Q: The target is a bacterial CBS domain-containing protein: MKVKEVMRPRADVINADHTVEEAAKMMAKGDYGSLPVEREDKMVGMITDRDIVVRVVARGLDPADTKVSECMTEGINYCYDDDDVAVVGQSMISFKIRRMPVINRSKRLIGMLSLGDIANRAQNKNLSHDILSHVSH

The starting minibinder is: SPDLEYAELSPERRAKYEEFLAQGGIDRLSPEQRAPYHELFVRALARDPDDPSAREAFARYQAM

Predicted structure:
Amino acid sequence: MKVKEVMRPRADVINADHTVEEAAKMMAKGDYGSLPVEREDKMVGMITDRDIVVRVVARGLDPADTKVSECMTEGINYCYDDDDVAVVGQSMISFKIRRMPVINRSKRLIGMLSLGDIANRAQNKNLSHDILSHVSH
Amino acid sequence: SPDLEYAELSPERRAKYEEFLAQGGIDRLSPEQRAPYHELFVRALARDPDDPSAREAFARYQAM
Repeated sequence: MKVKEVMRPRADVINADHTVEEAAKMMAKGDYGSLPVEREDKMVGMITDRDIVVRVVARGLDPADTKVSECMTEGINYCYDDDDVAVVGQSMISFKIRRMPVINRSKRLIGMLSLGDIANRAQNKNLSHDILSHVSH
Repeated sequence: SPDLEYAELSPERRAKYEEFLAQGGIDRLSPEQRAPYHELFVRALARDPDDPSAREAFARYQAM
């Protein structure tokens, strides 16, 4: 089973030059704590709720006047759409990653893979059992 | 401490920080405008309650 068969193909993303305020509103409205960051349709990083509150709000920076690129995390983990979902899912468990960006071979962001989606859609009972144990706790 | 974190900022970020504080900082925002950041703090702490940086950040935010 390939990652593209399990992933959500239209992930919520934010542009690197958009504001932290916009990112925070998207996270608060959505049920997620991270967003992939893109520039010109290529992934350049990830921004998390922790990045926002620790690096911006607690430092007294104005979220409406701080760019996502100024506080995002670079050098992030990602997977390819043609990767084996069982291998990626096991890696996500090992590194404690709940949501992983999915890119194509041109490095363009095309979706998002979550442990919850793997558990709900994967037919591999051993992988699903292991994932459900980590997601539920 | 706030002074240590201020010293880590670039000159451009320090200038923006000082301007924001001169306008009243986070306290100038309405409860509605602050709500997203409060929710993000709650979620970040719920995910890792023992995260020292997030705990310190939340205490600082509450003191604002």

All structures and binding effects here are computational predictions, with no experimental measurements behind them.

What happens when the binder takes two mutations, proline 36 to leucine and tyrosine 61 to phenylalanine?

A: Pro36, in helix 2, rests on the target's Ala24 and Lys25, and Tyr61, in helix 3, on its Val57. Computed binding goes up sharply, making this variant the parent sequence. Both new residues keep those partners, while binder Gln33 and Tyr37 gain hydrogen bonds to target Glu21. Greasier side chains may suit these spots, but neither mutation can be credited alone.

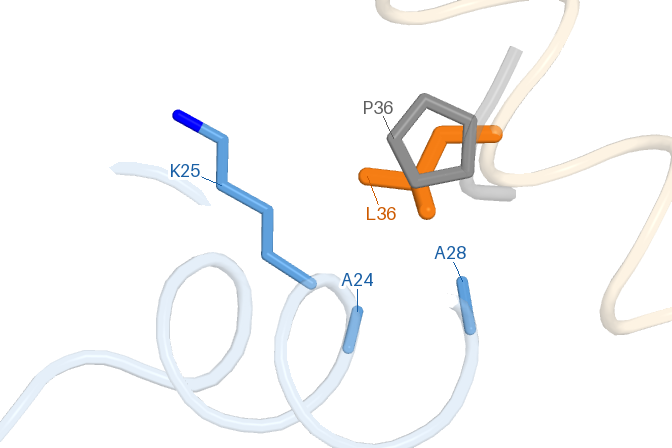
Proline 36 to leucine beside target Ala24, Lys25 and Ala28, with the old side chain gray, the new orange and target residues blue. The close-ups each come from a single predicted structure, whose polar contacts are dashed; the description keeps to bonds found in a majority of the models.

Q: What about phenylalanine 61 to histidine?

A: Phe61 lies against target Val57. With histidine, computed binding goes down. The contact fades, probably because a smaller, polar ring is a poor match for valine.

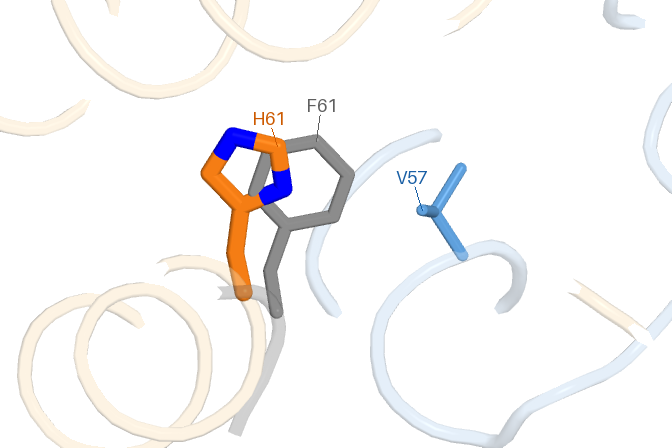
Phenylalanine 61 to histidine, with target Val57.

Q: And aspartate 51 to threonine?

A: Asp51, in a loop, forms a salt bridge with target Arg50. This variant is expected to be a weaker binder. Threonine still hydrogen-bonds to Arg50, suggesting that the negative charge itself matters.

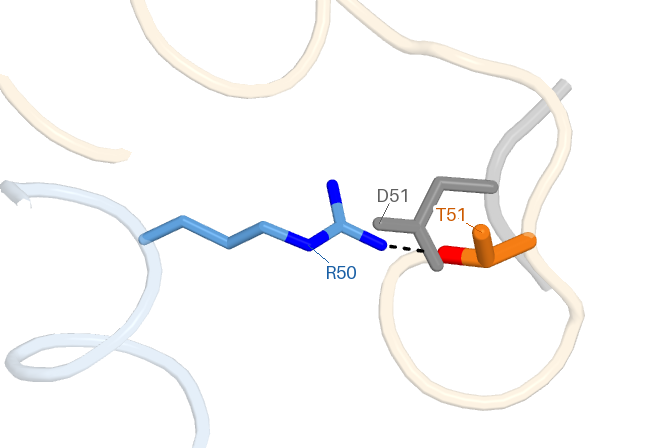
Aspartate 51 to threonine, with target Arg50.

Q: How do serine 1 to lysine and arginine 47 to lysine fare together?

A: Ser1 grazes target Arg55 and Met72, while Arg47, in helix 2, pairs with target Asp49. Computed binding goes down. Lys1 meets target Thr73 and Lys47 keeps the salt bridge, although binder Tyr37 loses target Val53. The contacts give no clear explanation.

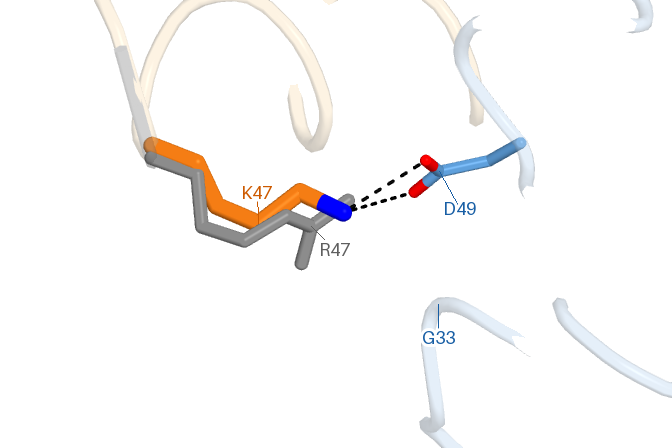
Arginine 47 to lysine, with target Gly33 and Asp49.

Q: What does alanine 54 to leucine do?

A: Ala54, in helix 3, only brushes target Arg50 and Val54. Computed binding goes up, and the variant becomes the parent sequence. Leucine also reaches target Val53, but all its contacts stay light. Extra cover for the valines is a tentative explanation.

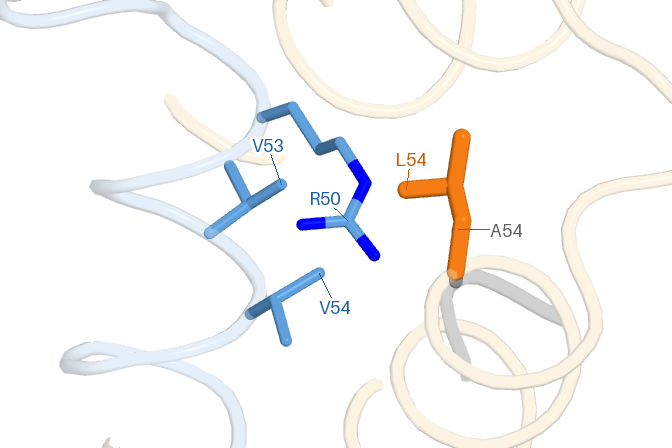
Alanine 54 to leucine, with target Arg50, Val53 and Val54.

Q: What about leucine 40 to valine with arginine 43 to proline?

A: Both sit in helix 2. Leu40 contacts target Ala24, Asp49 and Val53. Arg43 hydrogen-bonds to the target backbone at Met27 and Ala28 and pairs with its Asp31. A weaker binder is expected. Val40 keeps the same partners, whereas Pro43 holds none. Proline cannot donate those hydrogen bonds and may distort the helix, though valine could also contribute.

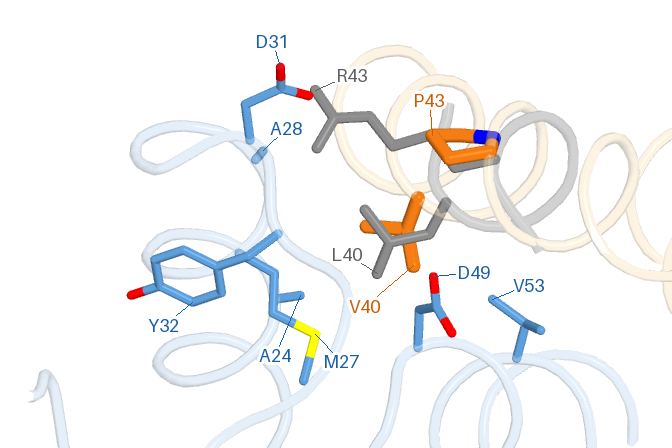
Leucine 40 to valine and arginine 43 to proline, with target Ala24, Met27, Ala28, Asp31, Asp49 and Val53.

Q: And tyrosine 17 to phenylalanine with tyrosine 37 to alanine?

A: Tyr17, in helix 1, lies along target Arg59, Gly60 and Leu61. Tyr37, in helix 2, hydrogen-bonds to target Glu21 and nestles among its Ala24, Ile52, Val57 and Pro63. Computed binding goes down steeply, and the binder shifts position. Ala37 retains only Val57, and Phe17 makes just glancing contact. Removing the well-surrounded ring at 37 plausibly costs most, but this pair cannot establish that.

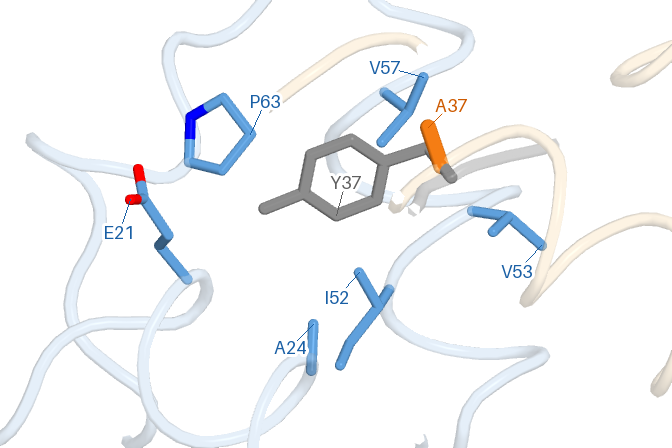
Tyrosine 37 to alanine, with target Glu21, Ala24, Ile52, Val57 and Pro63.

Q: How about lysine 16 to arginine?

A: Lys16, in helix 1, just reaches target Asp65. Computed binding is essentially unchanged, so the parent sequence keeps lysine. Arginine forms a salt bridge with Asp65, but competition from water may leave little net benefit.

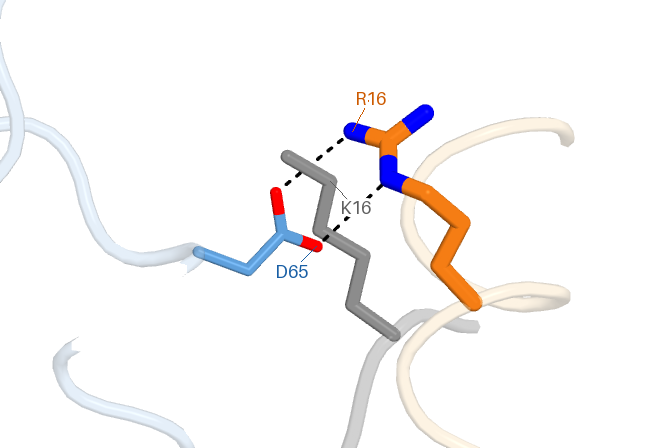
Lysine 16 to arginine near target Asp65, with the old binder overlaid on the new pose.

Q: And phenylalanine 20 to tyrosine?

A: Phe20, in helix 1, covers the target loop at Gly60, Leu61 and Asp62. Computed binding holds about level, and phenylalanine stays. Tyrosine keeps only Gly60, and the contacts do not explain why that is tolerated.

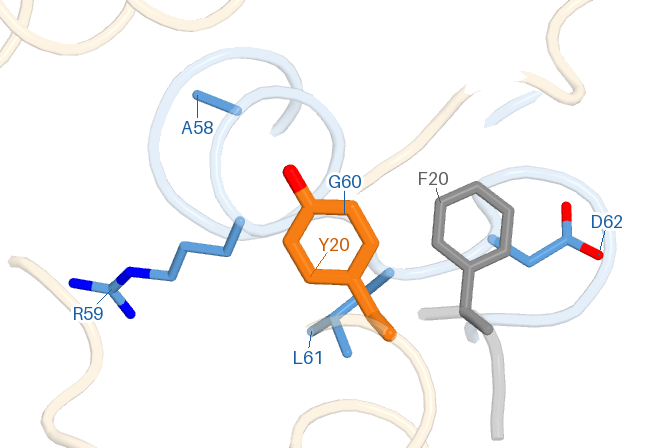
Phenylalanine 20 to tyrosine, with target Gly60, Leu61 and Asp62.

Q: What comes of arginine 13 to leucine plus serine 53 to isoleucine?

A: Arg13, in helix 1, touches target Thr66 and forms a salt bridge with its Glu70. Ser53, in helix 3, skims target Arg50 and Val54. This variant is expected to be a stronger binder and becomes the parent sequence. Leu13 settles against target Arg55, Leu61 and Glu70, and Ile53 against target Val54. The binder's N-terminal loop also gains contacts with target Arg50, Ala58 and Arg59. Together these gains may outweigh the lost salt bridge, though each mutation's share is unknown.

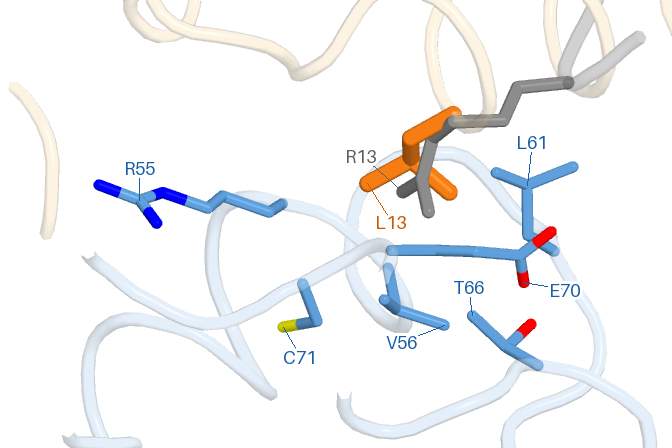
Arginine 13 to leucine, with target Arg55, Leu61, Thr66 and Glu70.

Q: What about aspartate 27 to alanine?

A: Asp27, in a loop, sits near the similarly charged target Asp62. Computed binding stays about the same, and the mutation is not kept. Alanine removes that pairing and touches target Gly60, so any repulsion is probably mild.

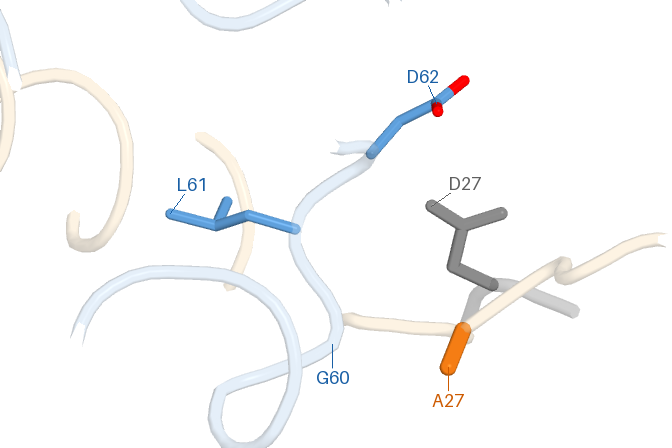
Aspartate 27 to alanine, with target Gly60, Leu61 and Asp62.

Q: And leucine 36 to lysine with aspartate 51 to lysine?

A: Leu36 leans on target Ala24 and Lys25, and Asp51 pairs with target Arg50. A much weaker binder is expected, with a shifted pose. Lys36 brings positive charge near Lys25, Lys51 loses the salt bridge, and binder Gln33 releases target Glu21. Both lysines seem ill suited to their positive neighbours.

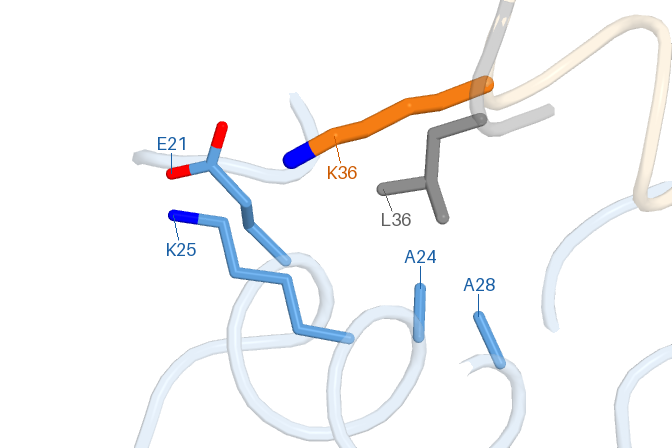
Leucine 36 to lysine, with target Glu21, Ala24, Lys25 and Ala28.

Q: How about tyrosine 6 to arginine with leucine 36 to tyrosine?

A: Tyr6, in the N-terminal loop, grazes target Arg59, while Leu36 covers target Ala24 and Lys25. Computed binding goes down. Tyr36 keeps both partners, hydrogen-bonds to their backbone and reaches target Ala28, but Arg6 finds no lasting partner and its loop exchanges contacts. Either the bulkier ring or the rearranged loop could be responsible.

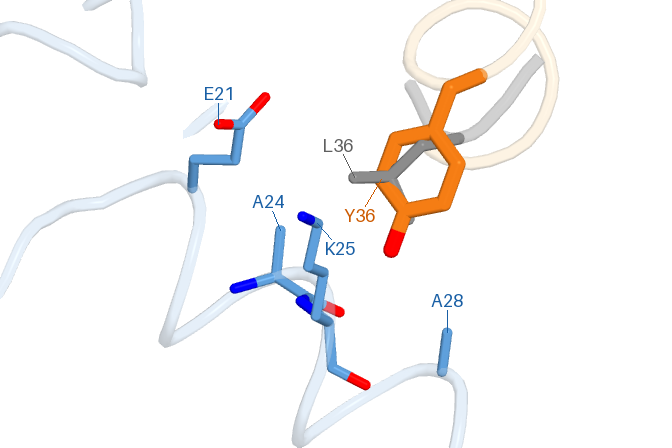
Leucine 36 to tyrosine, with target Ala24, Lys25 and Ala28.

Q: What does glutamine 33 to leucine do?

A: Gln33, in helix 2, touches and hydrogen-bonds to target Glu21. The variant is expected to be a weaker binder. Leucine keeps the touch without the bond, and some N-terminal contacts disappear. The carboxylate likely prefers a hydrogen-bond donor.

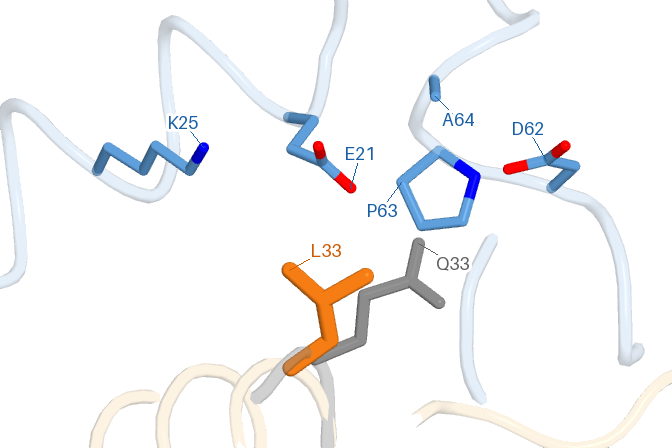
Glutamine 33 to leucine, with target Glu21, Lys25 and Pro63.

Q: And leucine 4 to tyrosine with phenylalanine 41 to methionine?

A: Leu4 rests on target Ala58 and Arg59, its backbone hydrogen-bonding to the latter. Phe41, in helix 2, meets target Val53. Computed binding goes down by a wide margin. Met41 contacts target Val53 and Val57, but Tyr4 only brushes target Arg50, and binder Asp3 and Leu9 lose Arg59. A dislodged N-terminal loop is a plausible cause, though methionine may share the blame.

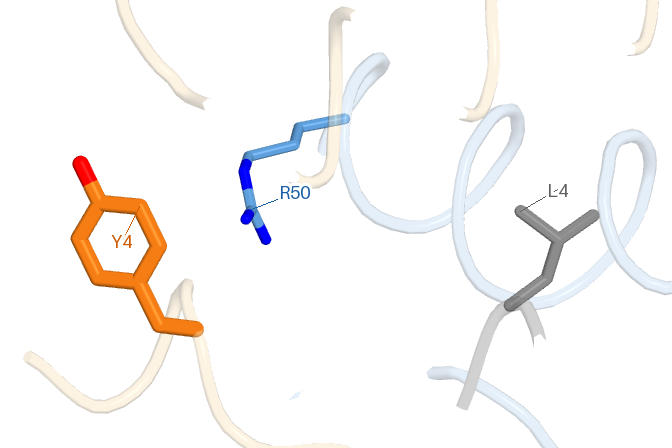
Leucine 4 to tyrosine near target Arg50, with the old binder overlaid on the new pose.

Q: What about leucine 4 to glutamine alone?

A: This replaces the same leucine on target Ala58 and Arg59. Computed binding goes down. Glutamine makes no stable contact, and binder Asp3 and Glu5 lose their bonds to target Arg59 and Arg50. Leucine's nonpolar, branched shape probably helps seat the loop.

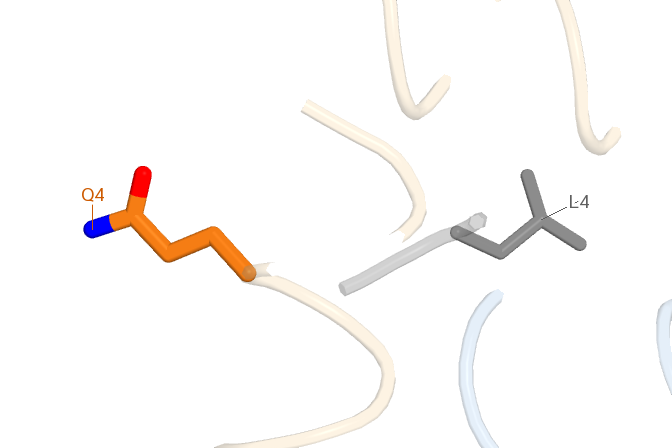
Leucine 4 to glutamine, with the old binder overlaid on the new pose and no target residue near enough to draw.

Q: And lysine 16 to glutamate?

A: In the current parent sequence, Lys16 hydrogen-bonds to the backbone of target Asp65 and pairs with target Glu70. A weaker binder is expected. Glu16 holds neither, and N-terminal contacts are lost too. Since arginine is tolerated, this acidic patch seems to favor positive charge.

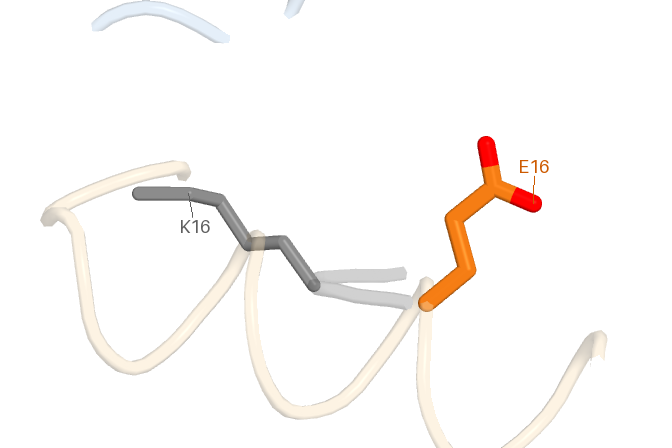
Lysine 16 to glutamate, with the old binder overlaid on the new pose and no target residue near enough to draw.

Q: Which variant comes out best overall?

A: The strongest predicted binder carries arginine 13 to leucine, proline 36 to leucine, serine 53 to isoleucine, alanine 54 to leucine and tyrosine 61 to phenylalanine. Its computed binding is far above the start's, and its interface is modelled with confidence.

Its sequence is: SPDLEYAELSPELRAKYEEFLAQGGIDRLSPEQRALYHELFVRALARDPDDPILREAFARFQAM

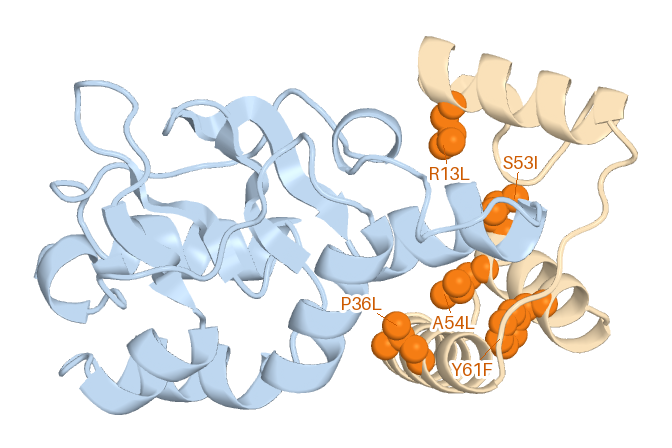
The final complex, with the target pale blue, the binder pale orange and side chains that differ from the start as orange spheres.

Q: What does this target want from a binder?

A: The predictions favor nonpolar cover for the target's Val53, Val54 and Val57, supplied by binder Phe41, Ile53, Phe61 and, lightly, Leu54. They also favor binder leucines at 4, 13 and 36, against target Ala58, Leu61 and Ala24 respectively, and a large ring at 37. Support for positions 13, 36, 37, 41 and 53 comes only from paired mutations.

Around that core, they favor matched polar partners: binder Asp51 for target Arg50, a donor such as Gln33 for target Glu21, and a positive residue at 16 near target Asp65 and Glu70. Less certainly, they favor keeping binder Arg43 and Arg47 opposite target Asp31 and Asp49.

They disfavor polar replacements at 4 and 61 and negative charge at 16. Paired mutations also caution against lysines at 36 and 51, proline at 43, and changes that pull the binder's N-terminal loop off target Arg59.